Client: The target is a bacterial DUF6883 domain-containing protein.

Target sequence: MKLPNGDQAIIPIAKLLGYCLNPDHPKGKHKAKVFKSALGITAENVERLDQLIRQAAIEGEIVQEQVTEFGQEFKLDWTLPDTNAVQLRTIWIIPQDSTEPQLVSAFIK

Starting minibinder: DEEYYDEFENEEEREEVYSLARNYAKSQGNPELEREFRTIFRRIVKKLGVGSKESWEKIKDAVFDRVEALAAELQ

Consultant: Every structure and binding outcome here is computed, not measured.

Client: Does Tyr5His + Asn23Asp + Phe64Trp leave the binder binding better or worse than the start?

Consultant: Far worse, by prediction. Originally, binder Asn23 hydrogen-bonds to the backbone of target Lys109, Phe64 rests against target His30, Lys33 and Val34, and Tyr5 has no stable contact. The variant finds no reliable placement, and this design alone cannot say which swap is responsible.

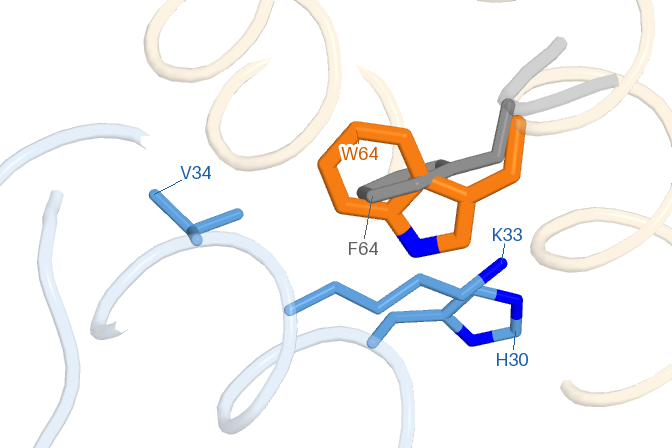
Phe64Trp overlaid on the earlier pose, with the old side chain gray, the new one orange, and target His30, Lys33 and Val34 blue. Dashes in these pictures mark polar contacts in a single prediction; a bond that most other predictions lack is treated as absent in the text.

Client: Describe the change in predicted affinity from Glu2Met + Tyr5Arg + Ser27Glu.

Consultant: It falls sharply, and the docking becomes uncertain. Of these binder residues, only Ser27 starts with steady contacts, hydrogen-bonding to target Ser37 and nestling against Ala38 beside it. A longer, charged glutamate may not fit there, though the loop swaps could contribute.

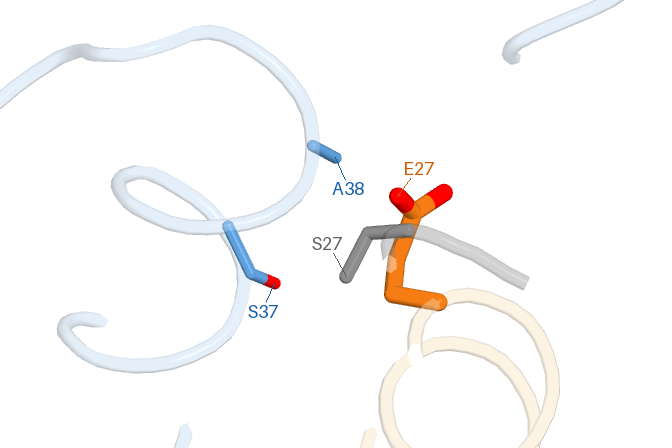
Ser27Glu beside target Ser37 and Ala38.

Client: Is Glu12Arg + Glu16Asp + Gln28Arg tolerated without loss of affinity?

Consultant: No, predicted affinity is lost. On the binder's first helix, Glu12 and Glu16 both graze target Lys75. Arg12 instead brings positive charge near that lysine, Asp16 only brushes target Arg89, and Arg28 loses a faint contact with target Ser37. Repulsion is a plausible contributor.

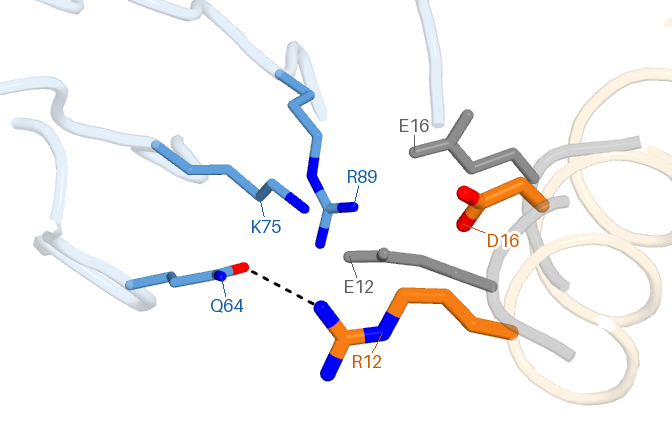
Glu12Arg + Glu16Asp with target Gln64, Lys75 and Arg89.

Client: Does Asn23Asp alone weaken or strengthen the binder's grip?

Consultant: It weakens the modelled grip greatly, leaving no dependable pose. Binder Asn23 lies against target Ile108 and bonds to the backbone of target Lys109. Aspartate is similar in size but charged, and lacks the amide's hydrogen-bond donor, which this site probably needs.

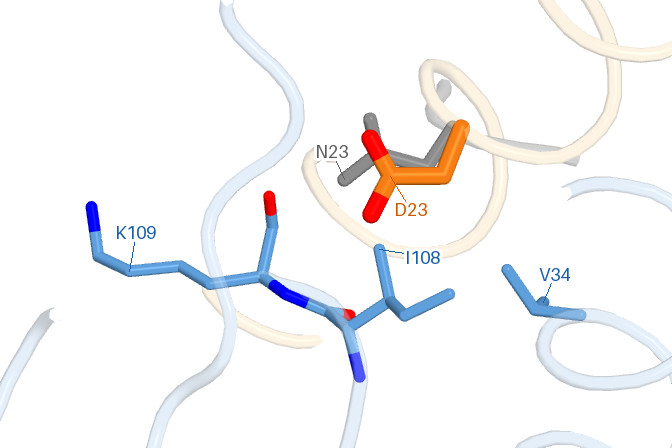
Asn23Asp overlaid on the earlier pose, with target Val34, Ile108 and Lys109.

Client: Rate Glu3Lys + Glu12Arg + Glu68Arg as a modification to binding.

Consultant: Very harmful, the prediction says, with no clear binding arrangement. Binder Glu3 has no steady partner, but Glu12 lies near target Lys75, and Glu68, on the third helix, forms a salt bridge with target Lys33. Reversing those charges likely turns attraction into repulsion.

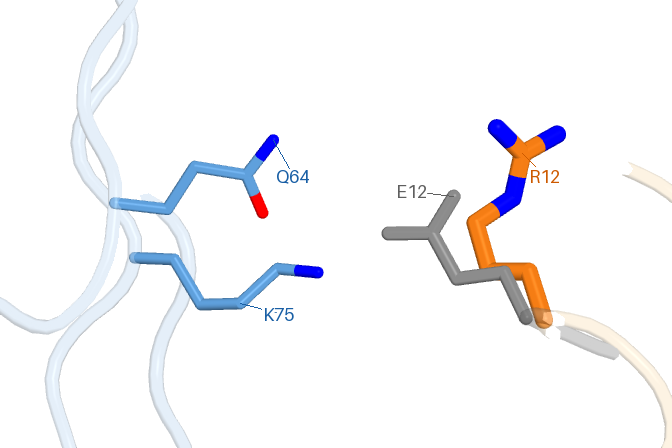
Glu12Arg overlaid on the earlier pose, with target Gln64 and Lys75.

Client: Tell me whether Phe64Trp alone binds better or worse than the start.

Consultant: Far worse in the model, which cannot place it reliably. The binder's phenylalanine fits against His30, Lys33 and Val34 on a target helix. Tryptophan is also aromatic, but its double ring may be too bulky for that spot.

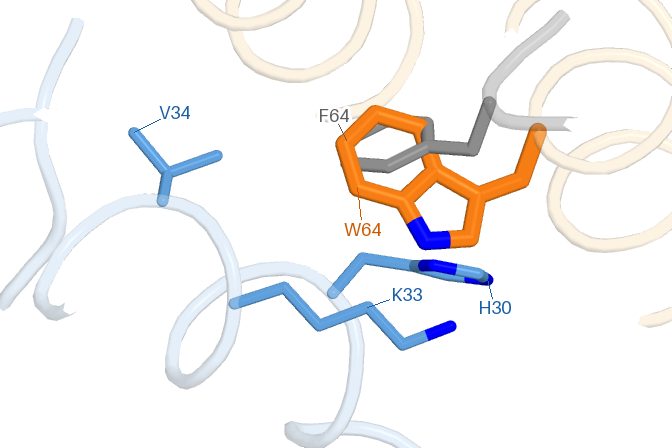
Phe64Trp with target His30, Lys33 and Val34.

Client: How does predicted affinity change with Glu9Ser + Asn10Ile + Glu57Asp?

Consultant: It rises, making this design the current lead. Binder Glu57 only skims target Pro26, whereas the shorter Asp57 forms a salt bridge with target Lys27. The binder shifts, and its Glu16 gains bridges to target Lys75 and Arg89. Positions 9 and 10 make no stable contact before or after. The new charge pairs may explain the gain, but no single swap can be credited.

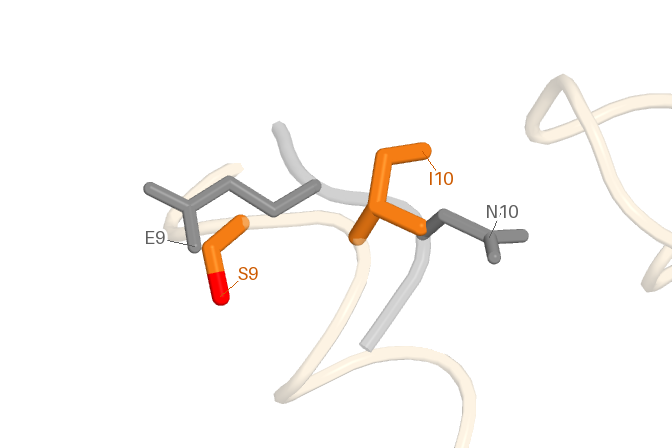
Asn10Ile + Glu9Ser, with no target residue close enough to draw.

Client: Does that lead tolerate Phe8Leu + Val50Ala + Val63Leu without losing affinity?

Consultant: Yes, and predicted affinity even improves, so all three join the current lead. In the binder's opening loop, Phe8 hardly reaches target Gln66 and Glu73, while Leu8 settles onto target Ile91, Val104 and Ser105, a largely nonpolar strand surface suited to leucine. Positions 50 and 63 remain without steady target contacts.

The pose moves again. Binder Glu15 now pairs with target Lys75, Glu16 loses both bridges, and Glu12 meets target Ile91, though near the like charge of target Glu73.

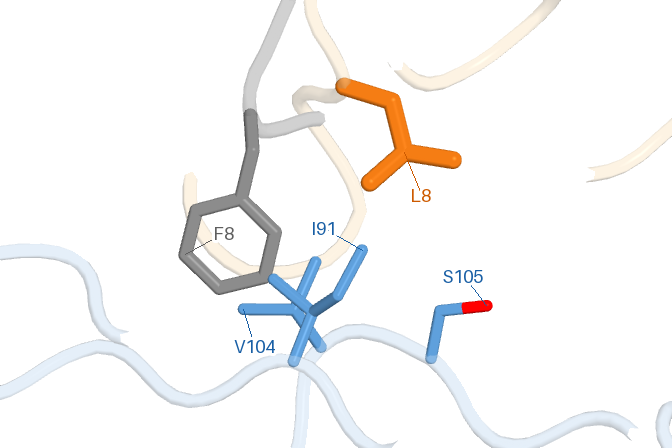
Phe8Leu with target Ile91, Val104 and Ser105, the old binder overlaid on the new pose.

Client: Advise me whether Tyr5Phe + Asp6Tyr + Asn23Tyr weakens or strengthens the grip.

Consultant: It weakens the predicted grip. Binder Asp6 trades its salt bridge with target Lys15 for tyrosine contacts with target Phe70, Ile93 and Val104. Tyr23 leans on target Val34, Ala38 and Ile108, but loses asparagine's hydrogen bonds to the target backbone at Ile108 and Lys109. Position 5 moves from target Ile93 to Pro12. The added packing apparently cannot repay the lost polar bonds.

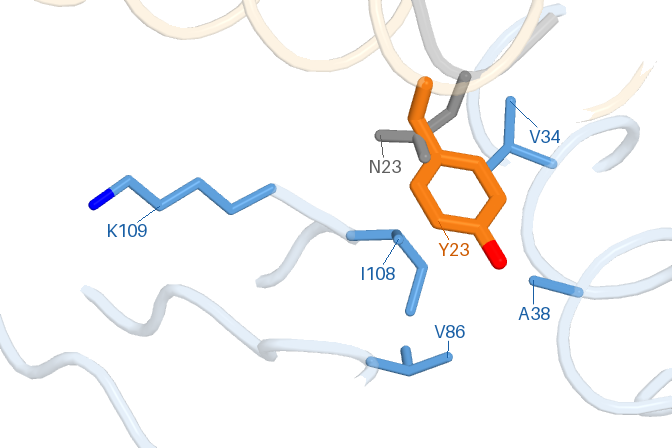
Asn23Tyr with target Val34, Ala38, Val86, Ile108 and Lys109.

Client: How would you rate Leu8Ser?

Consultant: Most likely harmful to binding, as modelled. The small, polar serine gives up leucine's hold on target Ile91, Val104 and Ser105. The binder repositions, and its Glu15 loses the bridge to target Lys75. This single swap suggests that a nonpolar side chain at position 8 helps in the current lead.

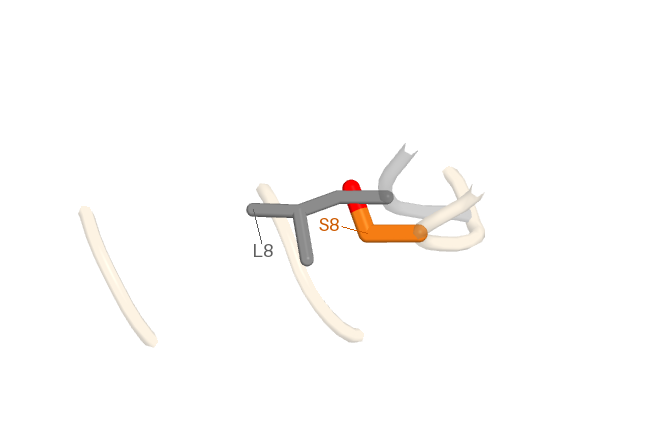
Leu8Ser, the old binder overlaid on the new pose, with no target residue near enough to draw.

Client: Does Leu8Val + Asp61Pro + Phe64Ser bind better or worse than the current lead?

Consultant: Far worse, by computation, and no trustworthy pose emerges. Valine shortens the side chain facing target Ile91, serine removes the ring against target His30 and Lys33, and proline removes Asp61's hydrogen bond to that histidine. Proline may also distort the binder's third helix. Their shares cannot be separated.

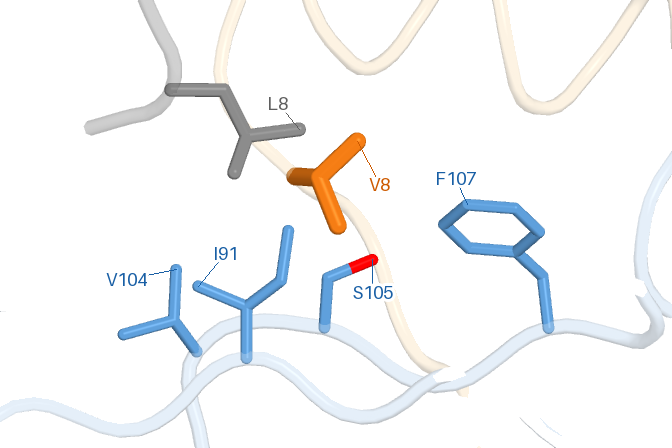
Leu8Val overlaid on the earlier pose, with target Ile91, Val104, Ser105 and Phe107.

Client: Describe what Ser55Ala does to predicted affinity.

Consultant: It holds about steady. Neither side chain at this third-helix position makes a lasting target contact, so the hydroxyl seems dispensable. The current lead keeps Ser55.

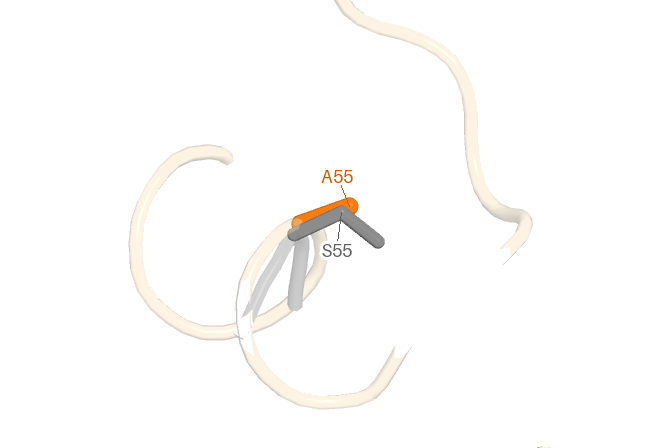
Ser55Ala, with no target residue within drawing range.

Client: Is Glu3Lys + Tyr4His + Asp61Trp tolerated?

Consultant: No, much predicted affinity is lost. Binder Trp61 lies against target Lys29 and His30, replacing aspartate's hydrogen bond to the histidine, and nearby Asp57 loses its bridge to target Lys27. In the binder's loop, position 3 stops brushing target Phe70, while position 4 leaves target Gln102 to rest on that ring. Tryptophan's bulk may disrupt the polar contacts, though its effect is not isolated.

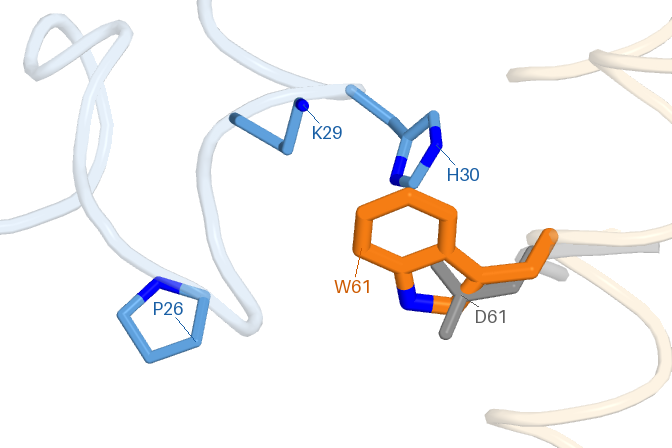
Asp61Trp with target Pro26, Lys29 and His30.

Client: Does Tyr5Glu + Asp6Gln + Tyr24Ile weaken or strengthen the grip?

Consultant: It weakens the expected grip severely, and the placement becomes unreliable. In the current lead, Tyr5 touches target Ile93, Asp6 pairs with target Lys15, and Tyr24 lies along target Lys33. Removing both rings and the charge probably undermines the loop and first helix contacts together.

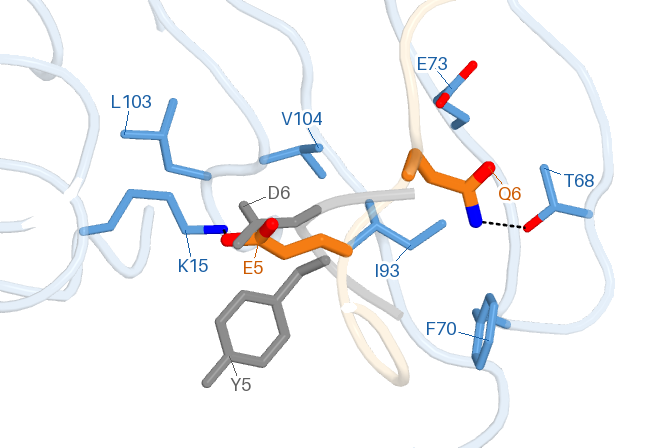
Tyr5Glu + Asp6Gln with target residues including Lys15, Phe70, Glu73 and Ile93.

Client: Rate Glu13Lys for binding.

Consultant: Most likely beneficial, by prediction, and it joins the current lead. Neither residue at this first-helix position steadily touches the target. Elsewhere, binder Tyr4 gains contacts with target Ala14, Lys15 and Tyr19, while Asp57 loses its packing against target Lys27 but keeps the salt bridge. The effect looks indirect, and the contacts do not explain how it arises.

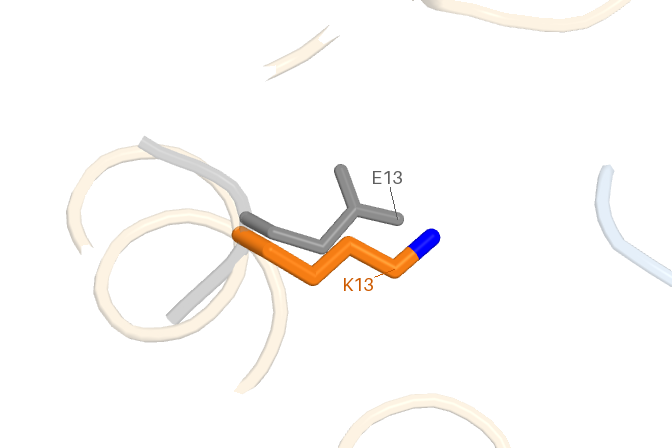
Glu13Lys, with no target residue close enough to show.

Client: Tell me whether Lys60Gln leaves binding better or worse.

Consultant: Worse, as predicted. Binder Lys60 hydrogen-bonds to the backbone of target Lys27 while lying against target His30. Gln60 stays against the histidine and bonds to it instead. Binder Asn23 also loses its bond to target Ile108, and new contacts from Asp61 to target Lys29 and Leu20 to target Phe107 do not compensate. Lysine's reach or charge may matter here.

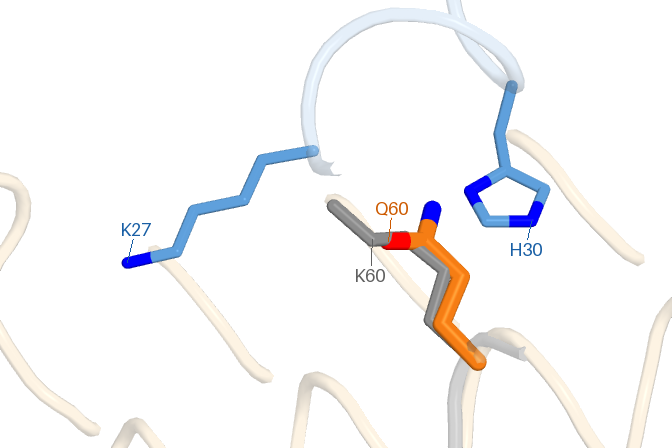
Lys60Gln with target Lys27 and His30.

Client: Which design is best overall?

Consultant: The one carrying Phe8Leu + Glu9Ser + Asn10Ile + Glu13Lys + Val50Ala + Glu57Asp + Val63Leu. It is predicted to bind far better than the start, with a confidently modelled interface.

Its sequence: DEEYYDELSIEEKREEVYSLARNYAKSQGNPELEREFRTIFRRIVKKLGAGSKESWDKIKDALFDRVEALAAELQ

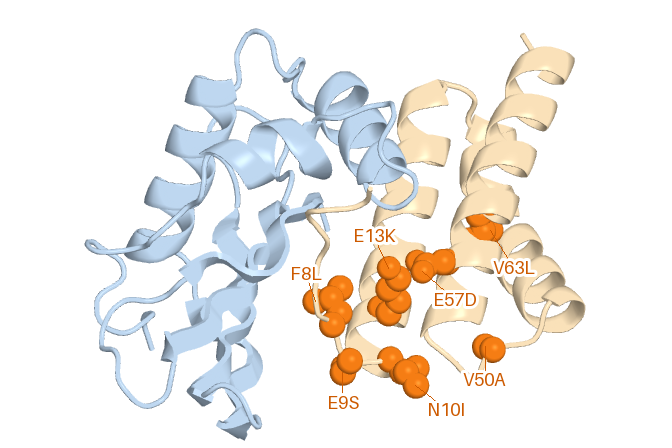
The whole final complex, with the target pale blue, the binder pale orange, and side chains that differ from the start as orange spheres.

Client: What does this target want from a binder?

Consultant: The predictions favor acidic side chains facing its basic ones. Binder Asp6 pairs with target Lys15 and Lys31, Glu15 with target Lys75 and Arg89, Glu16 with target Lys31, Asp57 with target Lys27, and Glu68 with target Lys33.

They also favor well-fitted nonpolar and aromatic groups: binder Leu20, Tyr24 and Phe64 along the target helix from His30 to Val34, and binder Tyr4 and Tyr5 against target Tyr19. Leucine is preferred to serine at binder position 8, although it is not among the final design's steady contacts. Hydrogen bonds complete the interface, from binder Asn23 and Lys60 to the target backbone and from Asp61 to target His30.

Single swaps argue against aspartate at 23, tryptophan at 64 and glutamine at 60. Less directly, the combined swaps suggest avoiding positive charges opposite the target's lysines, proline in the third helix, and larger side chains in place of small polar partners such as Asp6, Ser27 and Asp61.